# Shaping a minibinder for an IclR effector domain

The target is the IclR-ED domain of the p-hydroxybenzoate hydroxylase transcriptional activator from Acinetobacter baylyi.

Target sequence: LPKVAQSFLNLLCAQTSLTFSIVVLDEHEVVPVARSYLPQQDNLRVSPYGMHLGNRLPAHATSTGKVLLSVLDREVQIEWIEKYGLKRLTPYTITDEHTFLETLDAVRQSDYCLSTEEHELGLIAIAVPVLNAQGLTIAALNCMSQTNRVQPQYLIDQVLPLLRNTANELRNLV

Starting minibinder, 80 residues: MTRKQRRRRQMRRRRVGQLKFIMFLFGGSDLLEGDPDAINLDHAKAFAERLRAAGVKAAEMMNKMLDQVEADDAAEAADQ

Predicted structure:
């Protein structure tokens, strides 16, 4: 059933040996709806908890969640924070409302988010928005890895352009 | 139009976009309408049921989003 998205994600995985997902926002959580998988790449057992299909993660503590929240109107963002809170999950989780809103502004301006250990220690992720033809952000496309396997600068310099190209290809098909 | 109505319409538009994208990802593009703000709820629910029967975990998310769109539509009608 998931032929189109799976092909794009598996190609990215084959090119980089990293894990990629397409994620949507549901209230205070993000939910992966597609994930890269190659049998020889399944040794990602060391980090299966982050992006299993159907798993829900707190939006405020993930790169994908911050991308998806960053495009909402400011009053909606404030209501979101008031309703759901910014629960601390690690020492690195952003829990201050002012700091979190500034982070969303930076994400909105740059059209990507790098998140290091905010949901779970040892995990690092980078995400970009996926837009439809009308320019509405409808999902996020991310790459997740471990801090002991990849440097942040590699994600920005080498992976981010691949994510942006793939998001643009998806936009052309929707 | 009130601030509450504007926010509800914005969230509905985004949710419909997410639903259509999920349907596209799982091979349902022949069920999508041309109007980006429109969704055929009966077709989308039937599609979500096919996904659920096939064991696709995204089906649960689709059903939740569809319920939310129905609630938004009911609230919009009540405000008219």
């Amino acid at each position: 059933l998931p032929k189109v998205a799976q092909s794009f994600l598996n190609l990215l995985c084959a090119q980089t040996s990293l894990t990629f997902s397409i994620v949507v926002l549901d209230e205070h959580e993000v939910v992966p709806v597609a994930r890269s998988y190659l049998p020889q790449q399944d040794n990602l057992r060391v980090s299966p908890y982050g992006m299993h299909l159907g798993n829900r993660l707190p939006a405020h503590a993930t790169s994908t969640g911050k991308v998806l929240l960053s495009v909402l109107d400011r009053e909606v963002q404030i209501e979101w924070i008031e309703k759901y809170g910014l629960k601390r999950l690690t020492p690195y989780t952003i829990t201050d409302e002012h700091t979190f809103l500034e982070t969303l502004d930076a994400v909105r301006q740059s059209d990507y988010c790098l998140s290091t250990e905010e949901h779970e220690l040892g995990l690092i992720a980078i995400a970009v928005p996926v837009l439809n033809a009308q320019g509405l952000t409808i999902a996020a496309l991310n790459c997740m890895s471990q801090t002991n396997r990849v440097q942040p600068q590699y994600l920005i310099d080498q992976v981010l352009p691949l994510l942006r190209n793939t998001a643009n290809e998806l936009r052309n098909l929707v | 139009m009130t601030r509450k109505q504007r926010r509800r319409r914005q969230m509905r538009r985004r949710r419909v976009g997410q639903l259509k994208f999920i349907m596209f990802l799982f091979g349902g593009s022949d069920l999508l309408e041309g109007d980006p703000d429109a969704i055929n709820l009966d077709h989308a629910k039937a599609f979500a049921e096919r996904l659920r029967a096939a064991g696709v975990k995204a089906a649960e998310m689709m059903n939740k989003m569809l319920d939310q769109v129905e609630a938004d539509d009911a609230a919009e009608a009540a405000d008219q």

The site on the target includes a nonpolar patch around Ile22, Ile138 and Val174, a strand and loop carrying Asp26 and Glu27, and a helix bearing Glu75 and Glu79. The binder meets it mainly with helices 1 and 3. All structures and binding effects here are computed, and none has been tested experimentally.

Each mutant is compared with the parent, meaning the best design so far.

## Helix 1 and helix 3 against the target

Would Gln18→Trp/Phe21→Lys/Gly27→Asn help or hurt the interaction?

Prediction: It hurts badly. In the parent's helix 1, Phe21 nestles among target Ile22, Val130, Ile138, Ala139 and Val174, while Gln18 hydrogen-bonds to the backbone of target Leu25. Binder Gly27, in a loop, only grazes the target. The mutant cannot be placed reliably. Putting a charge in a nonpolar patch is a plausible cause, though the other replacements may contribute.

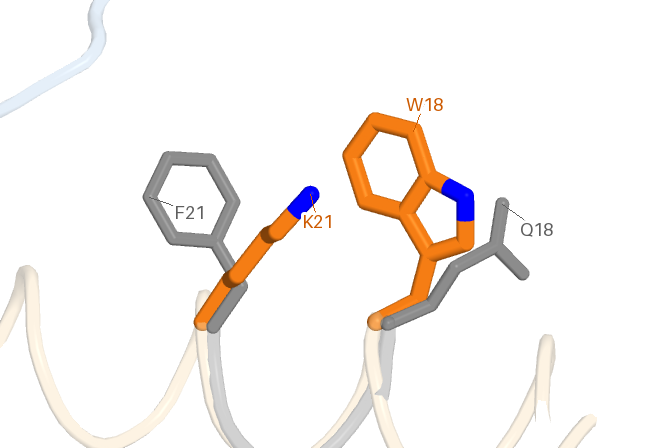
Phe21→Lys and Gln18→Trp, with the old binder laid onto the new pose; close-ups show old side chains gray, new ones orange and target residues blue, though none is near enough here. Throughout, dashed lines are the polar contacts of just the one model drawn; the discussion ignores those that don't recur across predictions.

Would ordering Leu51→Trp/Met61→Tyr give me a better binder than I have now?

Prediction: No, a worse one. On helix 3, Met61 lies against target Val24, Asp26 and Val31, and tyrosine gives up Val31. Trp51, on binder helix 2, finds no lasting partner. Binder Arg14 also shifts its hydrogen bond from the backbone of target Val71 to that of Thr137, so the added bulk may change how the binder sits.

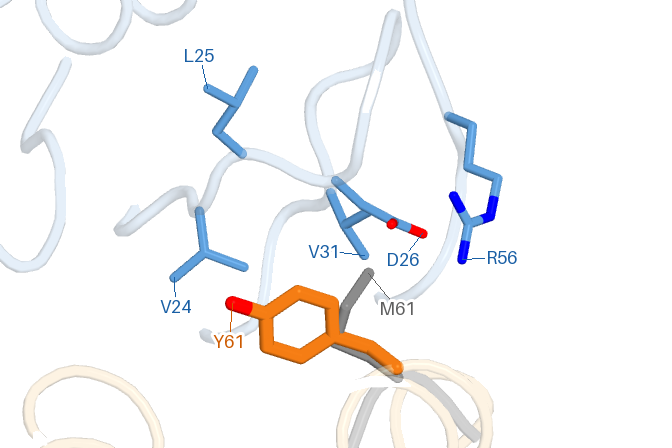
Met61→Tyr beside target Val24, Asp26 and Val31.

Can I order Arg7→Lys without worrying about losing binding?

Prediction: Yes, binding should hold steady. Lysine keeps the positive charge early in helix 1 and the salt bridge to target Glu79, while its packing moves from Glu79 to Val76. With no clear gain, the parent stays.

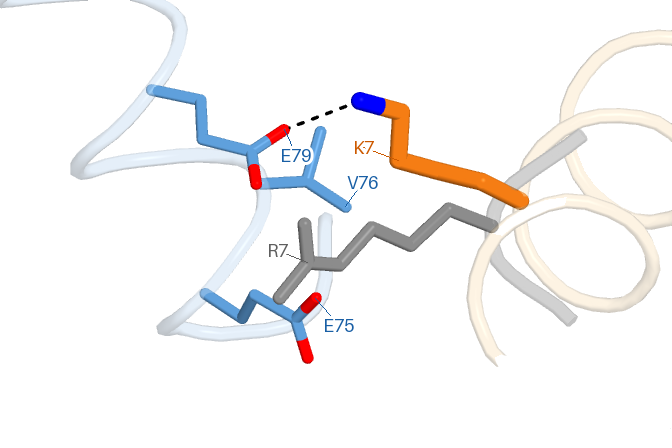
Arg7→Lys with target Glu75, Val76 and Glu79.

Is binding better after Arg7→Asn/Gly17→Trp/Gln18→Tyr, or not?

Prediction: It is far worse. Asparagine cannot supply Arg7's salt bridge to target Glu79. Further along helix 1, large rings replace Gly17 and Gln18, both close to target Ile138. Crowding is a reasonable guess, but the mutant has no trustworthy bound arrangement in which to check it.

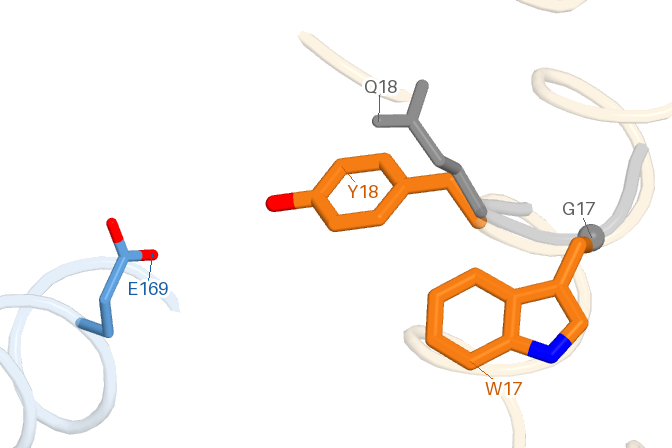
Gln18→Tyr and Gly17→Trp near target Glu169, with the old binder laid onto the new pose.

## Helix 3 and the surface from Leu53 to Asp26 of the target

Could Lys57→Pro cost the binder some of its grip?

Prediction: No, the grip tightens. Lys57, early in helix 3, rests on target Gly54, whereas proline rests on Leu53. Its compact nonpolar ring suits a leucine neighbor, and proline often fits well near the start of a helix. Either could explain a gain that comes despite the loss of binder Lys64's salt bridge to target Glu27. This mutant becomes the parent.

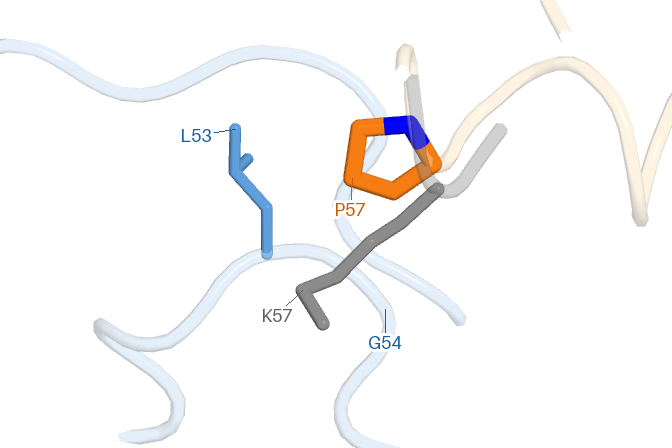
Lys57→Pro next to target Leu53 and Gly54.

Does Leu51→Met/Lys64→His compromise recognition of the target?

Prediction: No, recognition is essentially unaffected. On helix 3, histidine exchanges Lys64's salt bridge to target Asp26 for a hydrogen bond, and removes a positive charge from beside target Arg56. Those effects may cancel. Binder Met51 lets go of target Leu1, and neither replacement is kept.

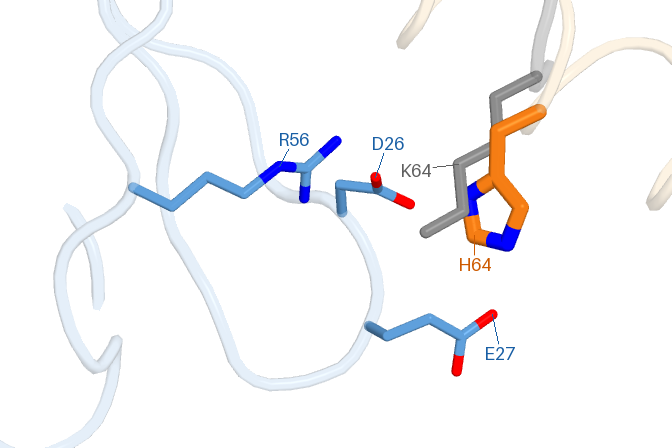
Lys64→His among target Asp26, Glu27 and Arg56.

Would Gln10→Lys/Lys64→Tyr/Met65→Leu help or hurt?

Prediction: It hurts. On helix 1, Lys10 turns a hydrogen bond with target Asp73 into a salt bridge. On helix 3, Tyr64 loses the salt bridge to target Asp26 but hydrogen-bonds to Glu27, and Leu65 loses methionine's contact with target Val24. Binder Met61 also slips off target Val31. Helix 3 may fit less well, but no single replacement can be blamed.

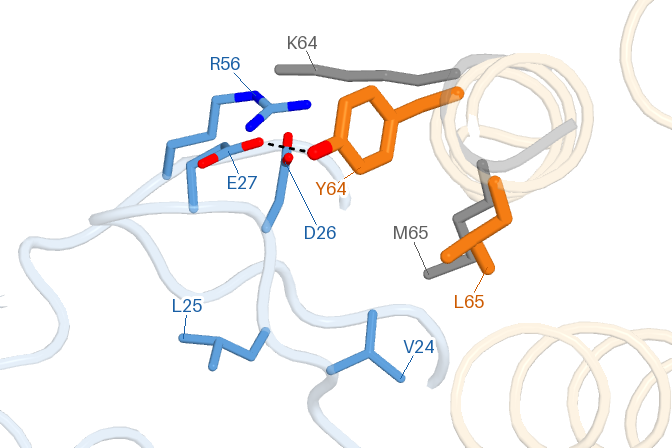
Lys64→Tyr and Met65→Leu facing target Val24, Asp26 and Glu27.

## Along the length of helix 1

Would ordering Arg7→Phe/Phe24→Ile get me a better binder?

Prediction: Yes, a far better one. Arg7's salt bridges to target Glu75 and Glu79 give way to a ring lying against Val76, Glu79, Trp80 and Lys83. Binder Arg3 now pairs with target Glu79 and Glu82. At the helix's other end, Ile24 retains target Leu173 and Val174 but drops Val4. A better nonpolar fit at either end could be responsible, and both replacements enter the parent.

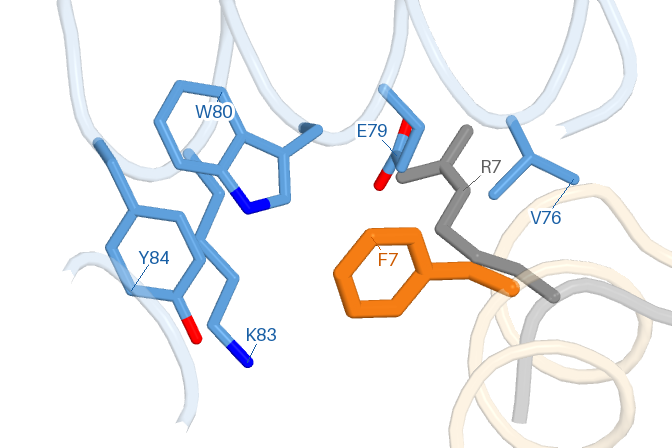
Arg7→Phe with target Val76, Glu79, Trp80 and Lys83, the old binder laid onto the new pose.

Can I order Arg3→Ser/Ile22→Val/Lys64→Leu without fear of losing binding?

Prediction: Yes, binding should stay about level. Ser3 forfeits the salt bridges to target Glu79 and Glu82, Val22 only brushes target Val33, and Leu64 leaves target Asp26. New contacts, including binder Met11 against target Trp80, may compensate, or those salt bridges may be worth little. The parent is unchanged.

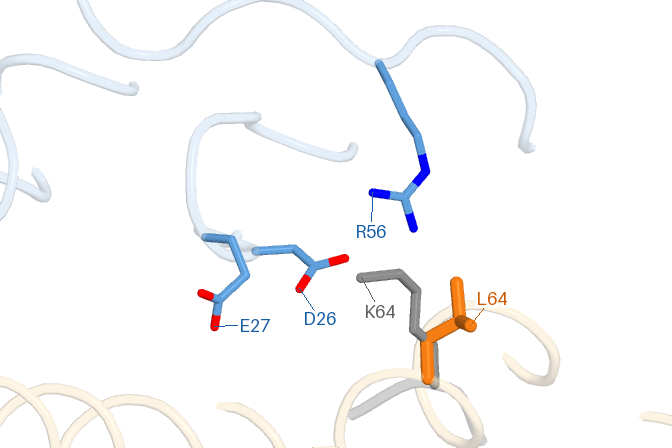
Lys64→Leu with target Asp26, Glu27 and Arg56.

## Around target Leu25 and Asp26

Is binding better after Arg14→Met/His43→Arg/Lys64→Arg?

Prediction: No, it is about the same. Arg14, midway along helix 1, hydrogen-bonds to the backbone of target Val71 and touches Leu72 and Leu136. Methionine instead settles on target Leu25, a natural partner for a nonpolar chain. Binder position 43, on helix 2, has no stable target contact either way, and Arg64 preserves the salt bridge to target Asp26. The parent stays.

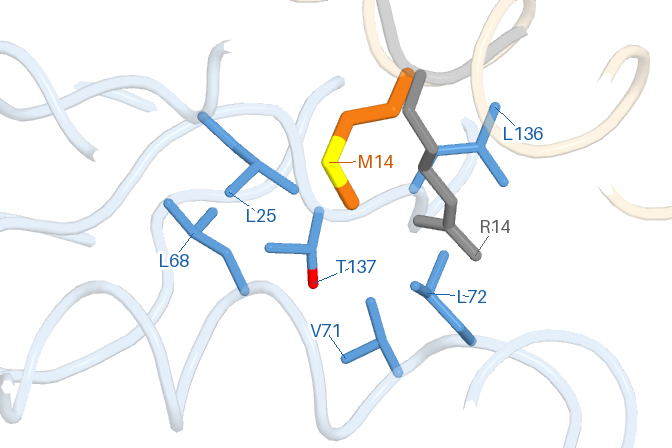
Arg14→Met amid target Leu25, Val71, Leu72 and Leu136.

Could Lys64→Arg alone loosen the binder's grip?

Prediction: No, the grip stays as before. Like lysine, arginine pairs with target Asp26 while sitting near the positive charge of target Arg56, which it now also leans on. The balance of attraction and repulsion probably changes little, and this mutant is set aside.

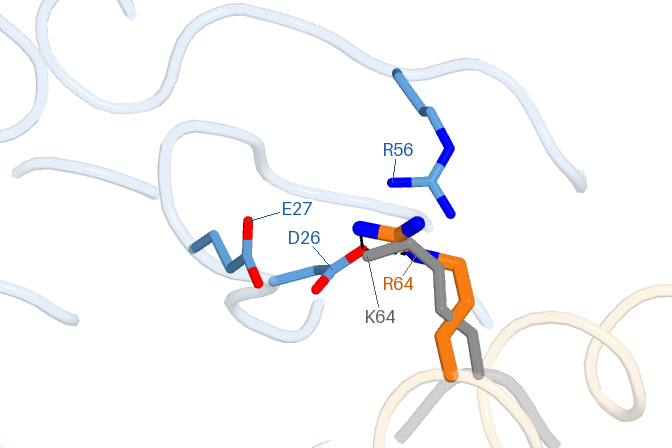
Lys64→Arg near target Asp26, Glu27 and Arg56.

Does Arg14→Met/Met61→Ser/Lys64→Arg compromise recognition?

Prediction: No, recognition improves slightly. Met14 again meets target Leu25, and Arg64 pairs with target Asp26. Ser61 surrenders most of methionine's packing on target Val24, Val31 and Val33, while binder Met11 gains target Trp80. The previous two mutants point toward Ser61 as the difference, but it is never tried alone, and the contacts do not readily explain the gain. All three replacements join the parent.

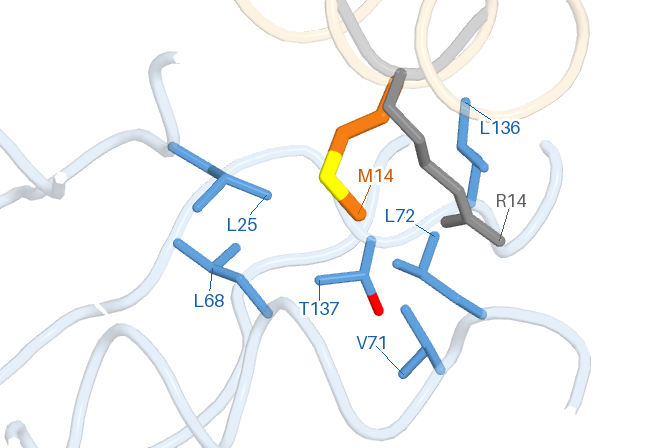
Arg14→Met in this mutant, with target Leu25, Val71, Leu72 and Leu136.

## Helix 2 and the front of helix 1

Would Ala53→Lys help or hurt the interaction?

Prediction: Neither, really. This helix 2 position makes no lasting contact with the target as alanine or lysine, which probably explains its indifference to the added charge. The parent keeps alanine.

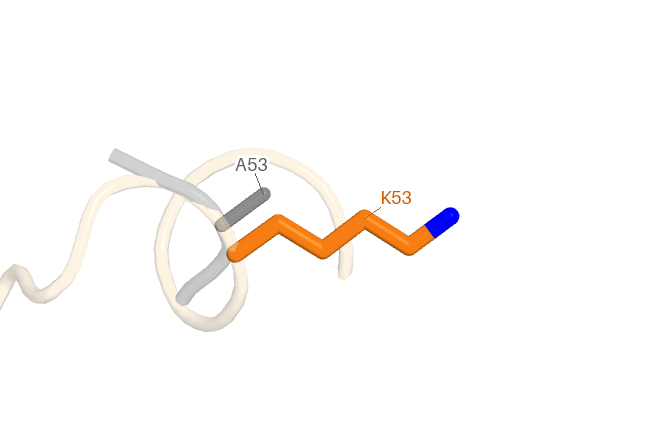
Ala53→Lys, with no target residue near enough to draw.

Would ordering Phe7→Gln give me a better binder than the parent?

Prediction: No, an equivalent one. Glutamine still lies against target Val76 and Glu79 but no longer reaches Trp80 or Lys83. The ring therefore seems dispensable here. The earlier large gain may owe more to Ile24, or to removing Arg7, though no mutant isolates that. Phe7 stays.

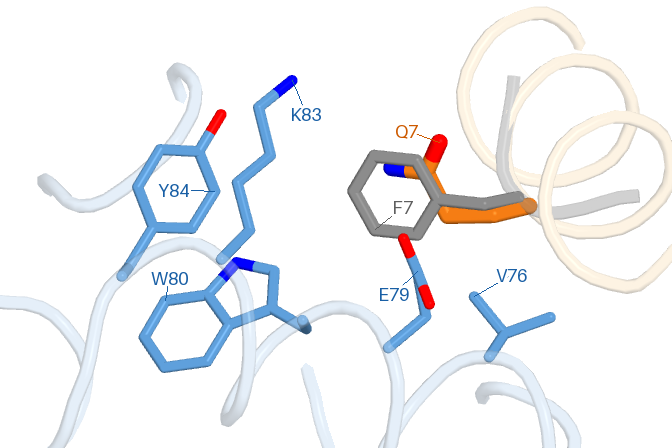
Phe7→Gln beside target Val76, Glu79, Trp80 and Lys83.

## The whole interface

The best design is the last parent, carrying Arg7→Phe/Arg14→Met/Phe24→Ile/Lys57→Pro/Met61→Ser/Lys64→Arg. It is predicted to bind far better than the start, with a confidently modeled interface.

Final sequence: MTRKQRFRRQMRRMRVGQLKFIMILFGGSDLLEGDPDAINLDHAKAFAERLRAAGVPAAESMNRMLDQVEADDAAEAADQ

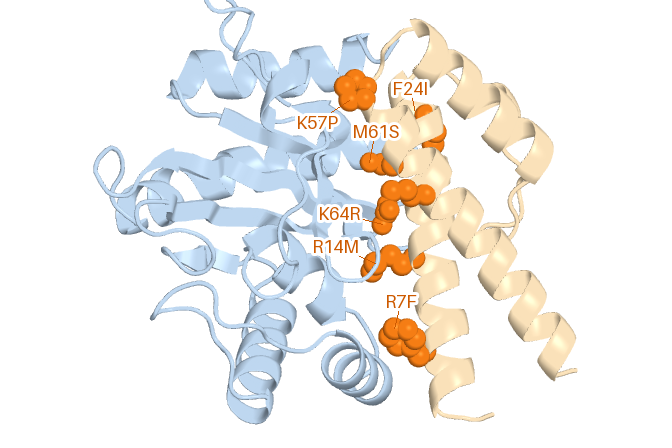
The final complex, with the target pale blue, the binder pale orange and side chains that differ from the start as orange spheres.

The predictions favor a binder whose helix 1 carries most of the interface. Phe21 occupies the target's nonpolar patch, Gln18 hydrogen-bonds to the backbone of target Leu25, and aliphatic Ile24 meets target Leu173 and Val174. Binder position 7 accepts phenylalanine or glutamine, and position 14 methionine or arginine.

On helix 3, proline at 57 is the only replacement predicted to help on its own. A small side chain suffices at 61, and 64 tolerates several kinds, charged or not.

The predictions argue against a charge at binder position 21 and large rings at 17, 18, 51 or 61, although each warning comes from replacements made in combination. They also disfavor Gln10→Lys/Lys64→Tyr/Met65→Leu as a set. Overall, they suggest that a comfortable nonpolar fit matters more to this target than any particular salt bridge.